Designing a minibinder against a Microbacterium peptidase S51

The target, peptidase S51 from Microbacterium: MSVFLLGGGRDVARCGELLRPFVAEARQRAADRAPEIALLLVLEADDDSSVARFTAMLESAGAAAAEIRVESIVEGEVFAAAALEADALIVGGGLTPAYLDAFEKIRDAVTDRVREGVPYAGFSAGSAIAAGPALVGGYRVRGVEVGSEDAAEELEEVEVRPGLGLLDFAVDVHAAQWGTVSRLVAAIDAGLVAEGVAIDEHTALVMSAQAAPAVRGSGQVWRVESAASGVHVQVLRTDVSPA

The starting binder, 70 residues long: MELSEEEMERLLDEVSRFVRRVSERYGDSMFTFAIRRIMSRQRRRGKMTEKDRRRLARLLRRLIEEVESA

Predicted complex (target, then binder):
């Protein structure tokens, strides 16, 4: 029903502010009980430092520590379906191909939960894999460098793979901060995907069945689509409310 | 200049600790993430390619610049 796509970012309080509506929806779904928010993380070996950072983001968004259930695995492992038994799902950041692989056995189950009204939030990798045509990394298109190797997620060629299917367009992240807009544009120009968005850090694209998509936060959303001649880019930002 | 295998291992351990402290204090950037991916490949393979060595040197310089401006 609701999908919250965060472009990343290092400021816990600013990311927490973007997640307030997500936590509020978890609470609404739980009604009289305390909500259970599943925090799904794919960790690097011997490094669990992201657990504290994402937990702090959710606490800044209004979740109590007891309301957060950490579901962490290590790169190369997969989530069990039981991980999805929660009032809300948030998928963190890390290596995007590893996140997508972690869901390989339960992609349809994620879609089913979200269609039942369980809100989904993605952060960085978690936003990218939410797409049906998931752009999982790379920095070359047909051998031509189109982005930074440092943002490539250990891939040479840009790859689009079947994702979670919550959206019918691609999602890229850290758009301005890591320079990923050019990779998205090149992927669309080459026909790897028909359209997509690149989301800045400390910025969210919010999707729901009941309202038009909305941009929240301090940065921009770069909407990209194929056109009859070339590629069309539209820059979206948080609307300024009239007084 | 050539480092012994032991000297290289000590240097890489120091790099790992530095990047971890930066990530814990300031959060991840493109540079901390990319450095960790290089270090993860080294741990899996037991060796570091010449390409990865050059990338690591560049990324560390950029990370130090980022930290100095923070």
């Amino acid at each position: 029903m609701s999908v919250f796509l965060l472009g990343g970012g290092r400021d816990v309080a600013r990311c927490g502010e973007l997640l307030r509506p997500f936590v509020a929806e978890a609470r609404q779904r739980a009604a009289d009980r305390a909500p259970e928010i599943a925090l799904l993380l794919v960790l690097e070996a011997d490094d669990d430092s992201s657990v504290a950072r994402f937990t702090a983001m959710l606490e800044s968004a209004g979740a109590a520590a007891a309301e957060i259930r950490v579901e962490s695995i290590v790169e190369g492992e997969v989530f069990a379906a039981a991980a999805l038994e929660a009032d809300a799902l948030i998928v963190g950041g890390g290596l995007t191909p590893a996140y997508l692989d972690a869901f390989e056995k339960i992609r349809d189950a994620v879609t089913d939960r979200v269609r039942e009204g369980v809100p989904y939030a993605g952060f960085s990798a978690g936003s990218a894999i939410a797409a049906g045509p998931a752009l999982v990394g790379g920095y070359r298109v047909r051998g031509v460098e189109v982005g930074s190797e440092d943002a490539a997620e250990e891939l040479e060629e840009v790859e689009v793979r079947p994702g979670l299917g919550l959206l019918d367009f691609a999602v890229d992240v850290h758009a301005a901060q890591w320079g990923t807009v050019s990779r998205l544009v090149a992927a669309i120009d080459a026909g790897l995907v028909a359209e997509g968005v690149a989301i800045d850090e400390h910025t969210a694209l919010v999707m729901s069945a009941q309202a038009a998509p909305a941009v929240r936060g301090s940065g921009q959303v770069w909407r990209v689509e194929s056109a009859a001649s070339g590629v069309h880019v539209q820059v979206l930002r948080t609307d300024v409310s009239p007084a | 200049m050539e480092l012994s295998e032991e000297e290289m291992e000590r240097l890489l351990d120091e790099v790992s600790r530095f990047v971890r402290r930066v990530s814990e204090r300031y959060g991840d950037s493109m540079f901390t993430f990319a450095i960790r991916r290089i270090m993860s490949r080294q741990r899996r393979r037991g060796k570091m390619t010449e390409k990865d060595r050059r990338r690591l040197a560049r990324l560390l310089r950029r990370l130090i610049e980022e930290v100095e401006s923070a």

The site is mostly acidic loops, including the target's E44, E75, E149, D150, E153 and E154, with nonpolar surface at L95 and W178 and positive charge at R10 and R53. The binder meets it mainly through its second and third helices. Nothing here is measured: every structure and every effect on binding is a model's prediction. Each candidate makes substitutions in the baseline, the best binder so far, and is compared with it.

1. Is predicted binding stronger or weaker with R25Q, at a first-helix arginine that has no lasting hold on the target? Neither; about equal. Q25 only grazes the target's R53, so little seems to be at stake here. The baseline stays.

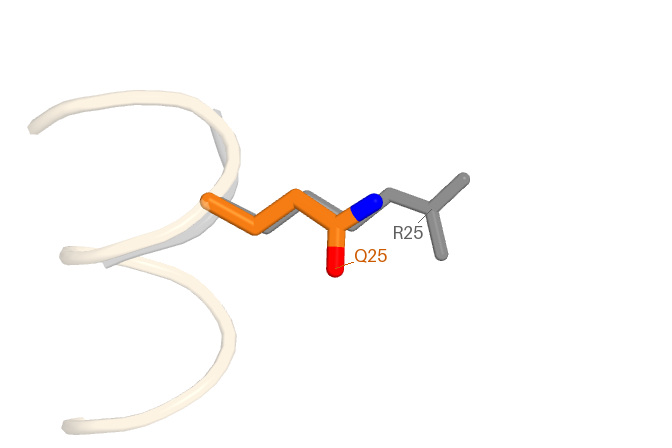
R25Q, with no target residue near enough to draw; close-ups show old side chains in gray, new ones in orange and target residues in blue. These views use one predicted model apiece and draw its polar contacts as dashes; the text follows the consensus of the predictions, so the two can differ.

2. R36, in the second helix, lies against the target's E44 and forms a salt bridge with it. Is complex formation predicted to be favoured or disfavoured by R36N? Disfavoured. N36 scarcely reaches E44, and a new backbone hydrogen bond between the binder's S23 and the target's R53 does not compensate. Asparagine is probably too short, and lacks the charge.

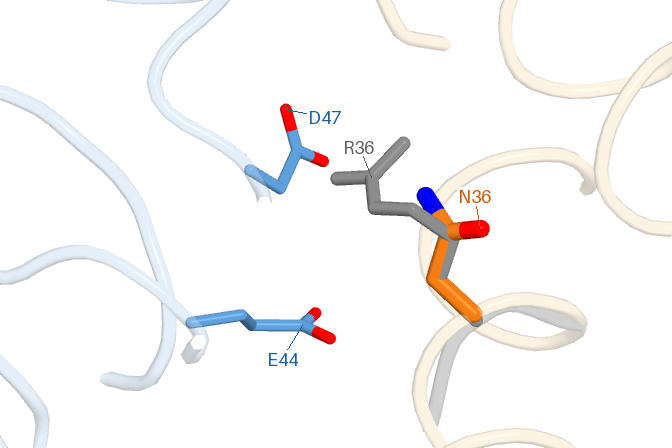
R36N with the target's E44 and D47.

3. F33 rests on the target's G94, L95, E153 and W178, A34 on its D150, and E66 pairs with its R10. Does F33Y/A34F/E66Q leave predicted binding better or worse? Worse. The binder moves: Y33 keeps only W178, F34 meets D150 and W178, Q66 lets go, and the binder's R36 loses E44. Crowding is plausible, but the three effects cannot be separated.

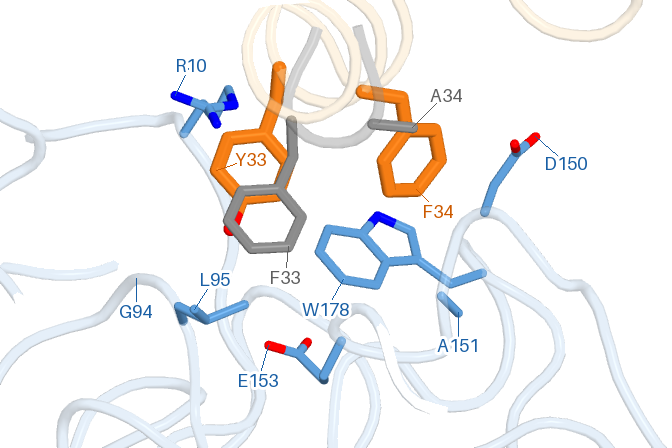
F33Y and A34F with the target's R10, G94, L95, D150, A151, E153 and W178.

4. R41 forms a salt bridge with the target's E154, K51 with its E149, and R55 with both E149 and D150. Is the predicted effect of R41L/K51L/R55M on affinity positive, negative or null? Null. Both leucines lose contact, while M55 lies along E149 and D150. These charges appear dispensable as a group, perhaps because exposed salt bridges gain little over contact with water. The baseline is kept.

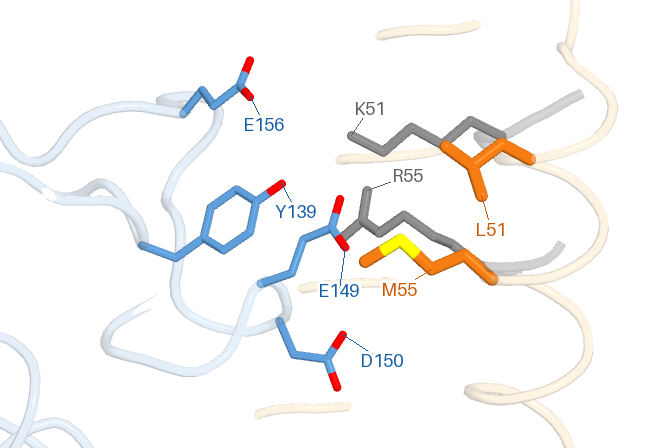
R55M and K51L with the target's Y139, E149, D150 and E156.

5. Does A34Y, replacing the small second-helix residue that sits against the target's D150, tend to improve or spoil predicted binding? It spoils it badly. Y34 reaches the target's L95 and hydrogen-bonds to E153, but the binder is displaced, its M30 leaving D150 and its F33 leaving E153 and W178. The ring probably has no room where the methyl group fitted.

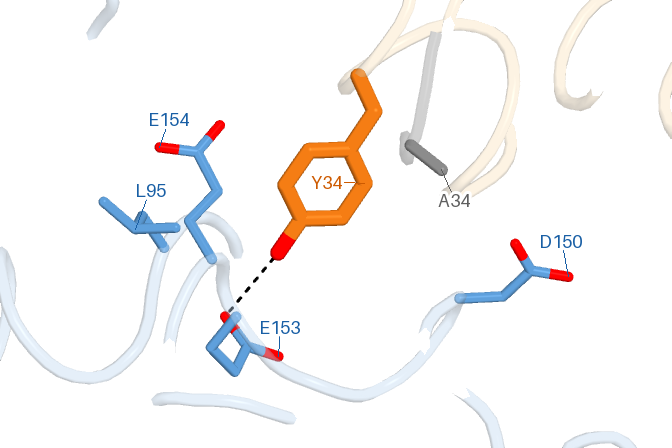
A34Y with the target's L95, D150, E153 and E154.

6. At the end of the first helix and just beyond, E24 brushes the target's S49 and R53, while Y26 and G27 brush its R10 and R53. Is E24Q/Y26I/G27D expected to bind more strongly or more weakly? More weakly. Q24 and I26 make backbone hydrogen bonds with the target's R10, and D27 finds no partner. The binder's L59 loses D150 and its E66 loses R10, so the new bonds may come at the expense of the third helix.

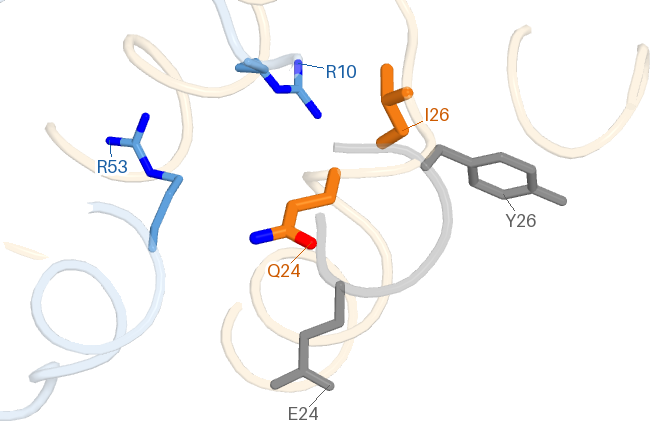
E24Q and Y26I with the target's R10 and R53, the old binder overlaid on the new pose.

7. K51, in the third helix, forms a salt bridge with the target's E149. Does the model favour or disfavour complex formation with K51H? It favours it. H51 both hydrogen-bonds to E149 and rests against it, and the binder's E24 settles on the target's S49. A compact polar ring may fit this glutamate better than a flexible lysine does. K51H joins the baseline.

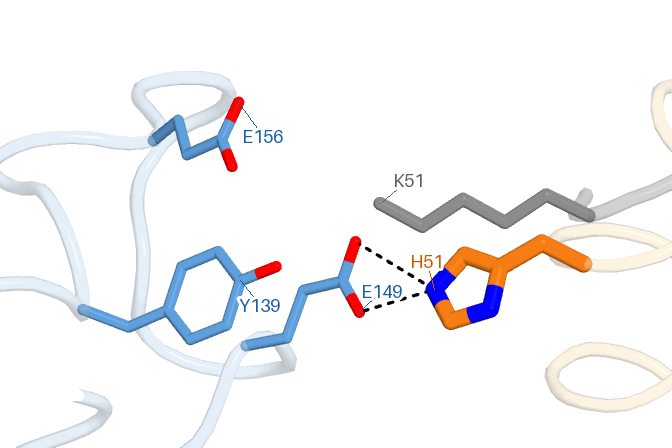
K51H with the target's Y139, E149 and E156.

8. E24 now touches the target's S49 and makes a backbone hydrogen bond with R53; the loop residue D28 grazes the target's R10, and E66 pairs with it. Is predicted binding better or worse after E24M/D28L/E66Q? Far worse. M24 lies against that arginine, but L28 and Q66 hold nothing. Removing three acids near the site's positive corner may be the cost, though no single substitution can be blamed.

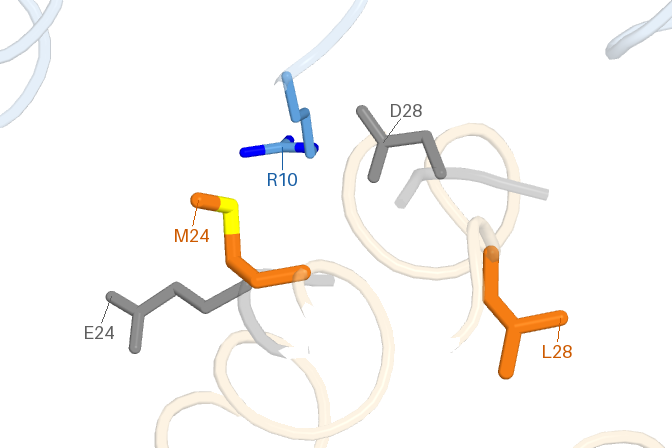
E24M and D28L with the target's R10, the old binder overlaid on the new pose.

9. R37, in the second helix, bridges to the target's E44, E75 and E154 and leans on L95. Is the computed effect of R37Q on affinity positive, negative or null? Negative. Q37 touches E153 and E154, but all three salt bridges go. This cluster of acids seems to need a long, positive side chain.

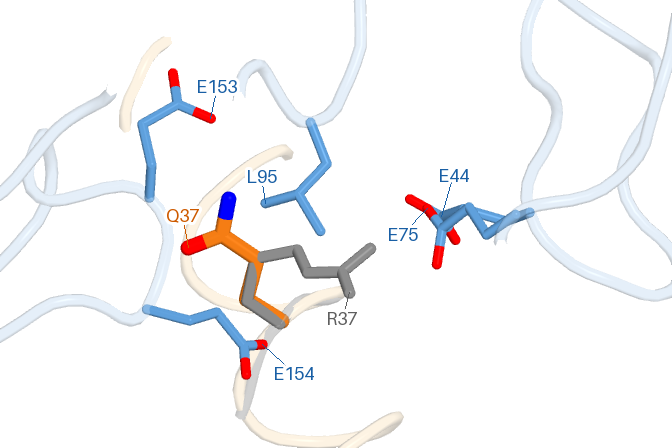
R37Q with the target's E44, E75, L95, E153 and E154.

10. M30 touches the target's D150 and W178, L59 also touches D150, and E66 pairs with the target's R10. Is M30F/L59I/E66K expected to improve or spoil binding? To spoil it severely. No reliable arrangement of the complex emerges, so contacts cannot explain the result. A bulky ring at 30 and a positive charge facing an arginine are both suspects.

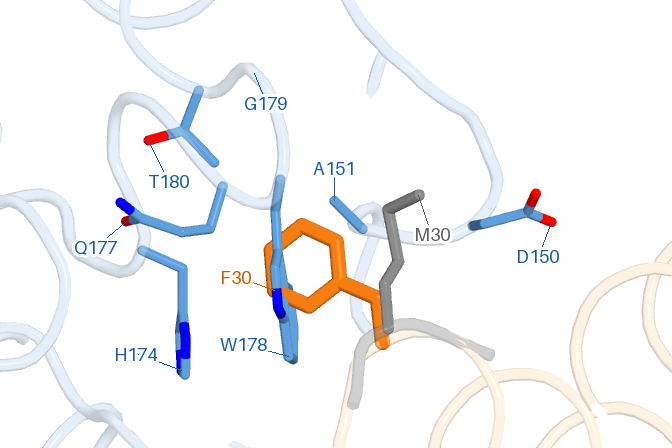
M30F overlaid on the earlier design's pose, with the target's D150, A151, H174, Q177, W178, G179 and T180.

11. Does S40R, at a second-helix serine with no regular target partner, make predicted binding stronger or weaker? Weaker. R40 gains salt bridges with the target's E75 and E154, while the binder's E24 loses its backbone bond to R53. The binder's R37 already serves both acids, so a second arginine may disturb more than it adds.

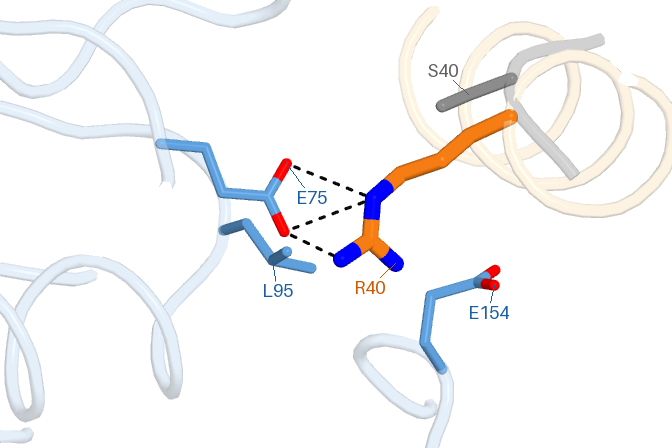
S40R with the target's E75, L95 and E154.

12. F33 sits in the patch around the target's W178, while R58 forms a salt bridge with the target's D150 and L59 rests against it. Is the modelled complex favoured or disfavoured by F33Y/R58E/L59W? Strongly disfavoured. Y33 hydrogen-bonds to E153 and keeps W178, and W59 still touches D150, but E58 loses its partner. An acid beside this acidic loop is a plausible cause, though the added bulk may also matter.

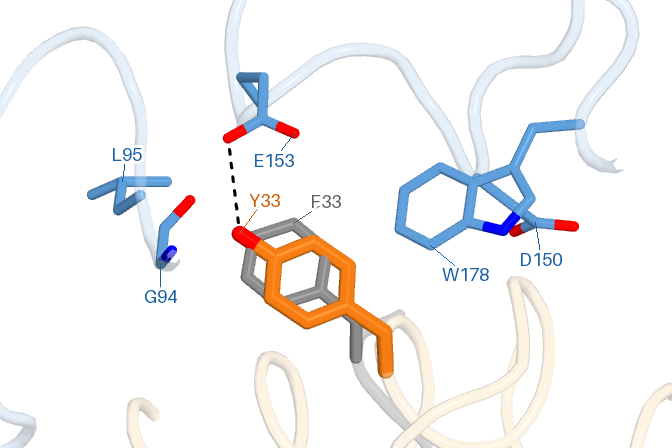
F33Y with the target's G94, L95, D150, E153 and W178.

13. R55, in the third helix, runs along the target's E149 and pairs with E149 and D150. Does R55V leave predicted binding better or worse? Much worse, and the model cannot place the binder with confidence. Methionine was tolerated here in candidate 4, alongside other substitutions, so lost charge alone is an unlikely explanation. Valine's short reach and poor helix-forming tendency are likelier.

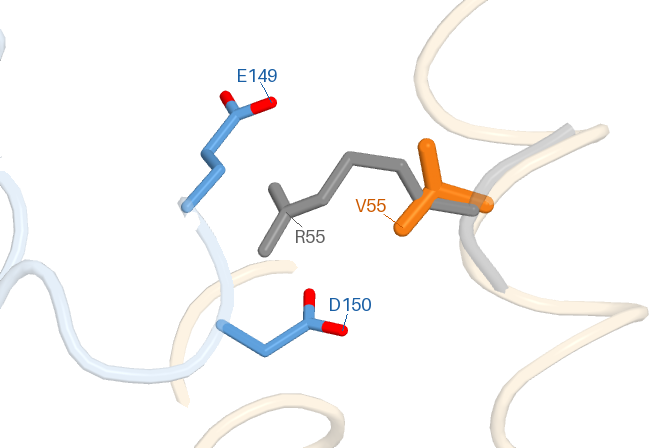
R55V overlaid on the earlier design's pose, with the target's E149 and D150.

14. Is the predicted effect of A34L, at the alanine touching the target's D150, positive, negative or null? Strongly negative. No dependable binding arrangement is found. Together with the tyrosine and phenylalanine candidates, this suggests that the helix lies too close to the target here for a large side chain.

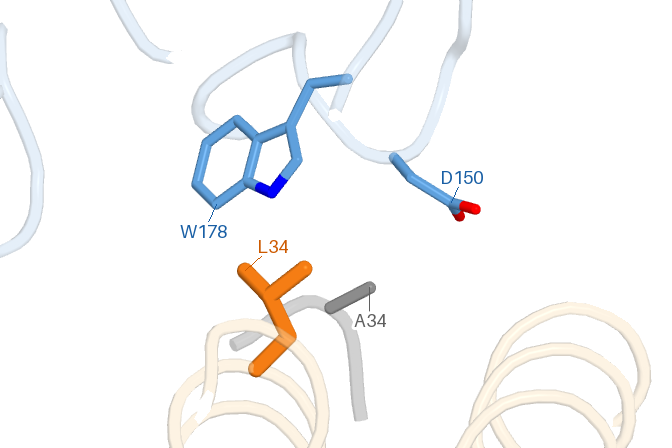
A34L with the target's D150 and W178.

15. E24 contacts the target's S49 and R53, M30 its D150 and W178, and R36 its E44. Does E24A/M30I/R36K tend to improve or spoil predicted binding? It tends to improve it. A24 only skims its old partners, I30 keeps both of methionine's, and K36 stays against E44 while forming a salt bridge with D47 instead. The binder's F33 leaves G94 and L95, so those contacts seem dispensable. The gain cannot be assigned to one substitution, and all three join the baseline.

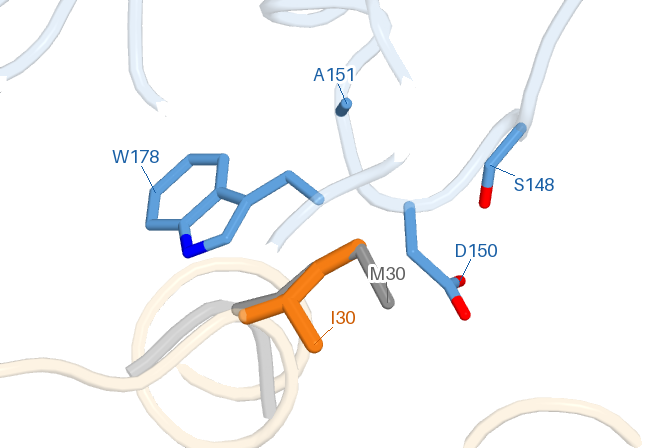
M30I with the target's S148, D150, A151 and W178.

16. The binder's own R10 and S16, in the first helix, have no settled contacts, and its S40 just grazes the target's E154. Is predicted binding stronger or weaker with R10E/S16A/S40R? Neither; about equal. E10 and A16 stay clear of the target. R40 pairs with E75 and E154 and touches L95, but the binder's R37 loses E75 and its R44 loses E154. The salt bridges seem merely to change hands, and the baseline stands.

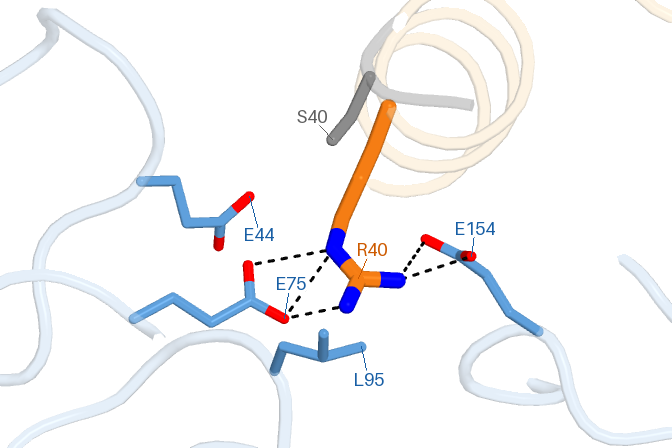
S40R with the target's E44, E75, L95 and E154.

The best design overall is candidate 15, which carries E24A/M30I/R36K/K51H and is predicted to bind better than the start, with a confidently modelled interface: MELSEEEMERLLDEVSRFVRRVSARYGDSIFTFAIKRIMSRQRRRGKMTEHDRRRLARLLRRLIEEVESA

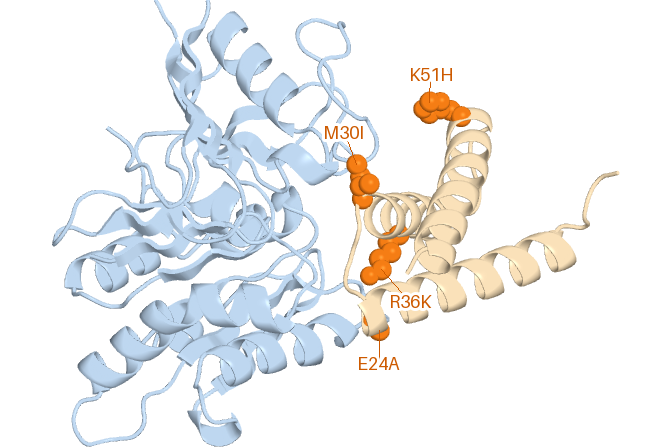
The final complex, with the target in pale blue, the binder in pale orange and side chains that differ from the start as orange spheres.

What does this target want from a binder? The predictions favour a second helix with isoleucine or methionine at 30 and phenylalanine at 33 against the target's W178, and a small alanine at 34 against D150. They favour long, positive side chains next: lysine or arginine at 36, and arginine at 37 among the target's E44, E75 and E154. On the third helix, they favour histidine at 51 against the target's E149 and a long side chain at 55 across E149 and D150. R58, L59 and an acid at 66 facing the target's R10 look worth keeping, although none was changed alone.

The predictions argue against bulk at 34, short or neutral replacements at 36 and 37, and valine at 55. An extra arginine at 40 brings no predicted gain: even on this acidic surface, fit seems to matter more than adding salt bridges.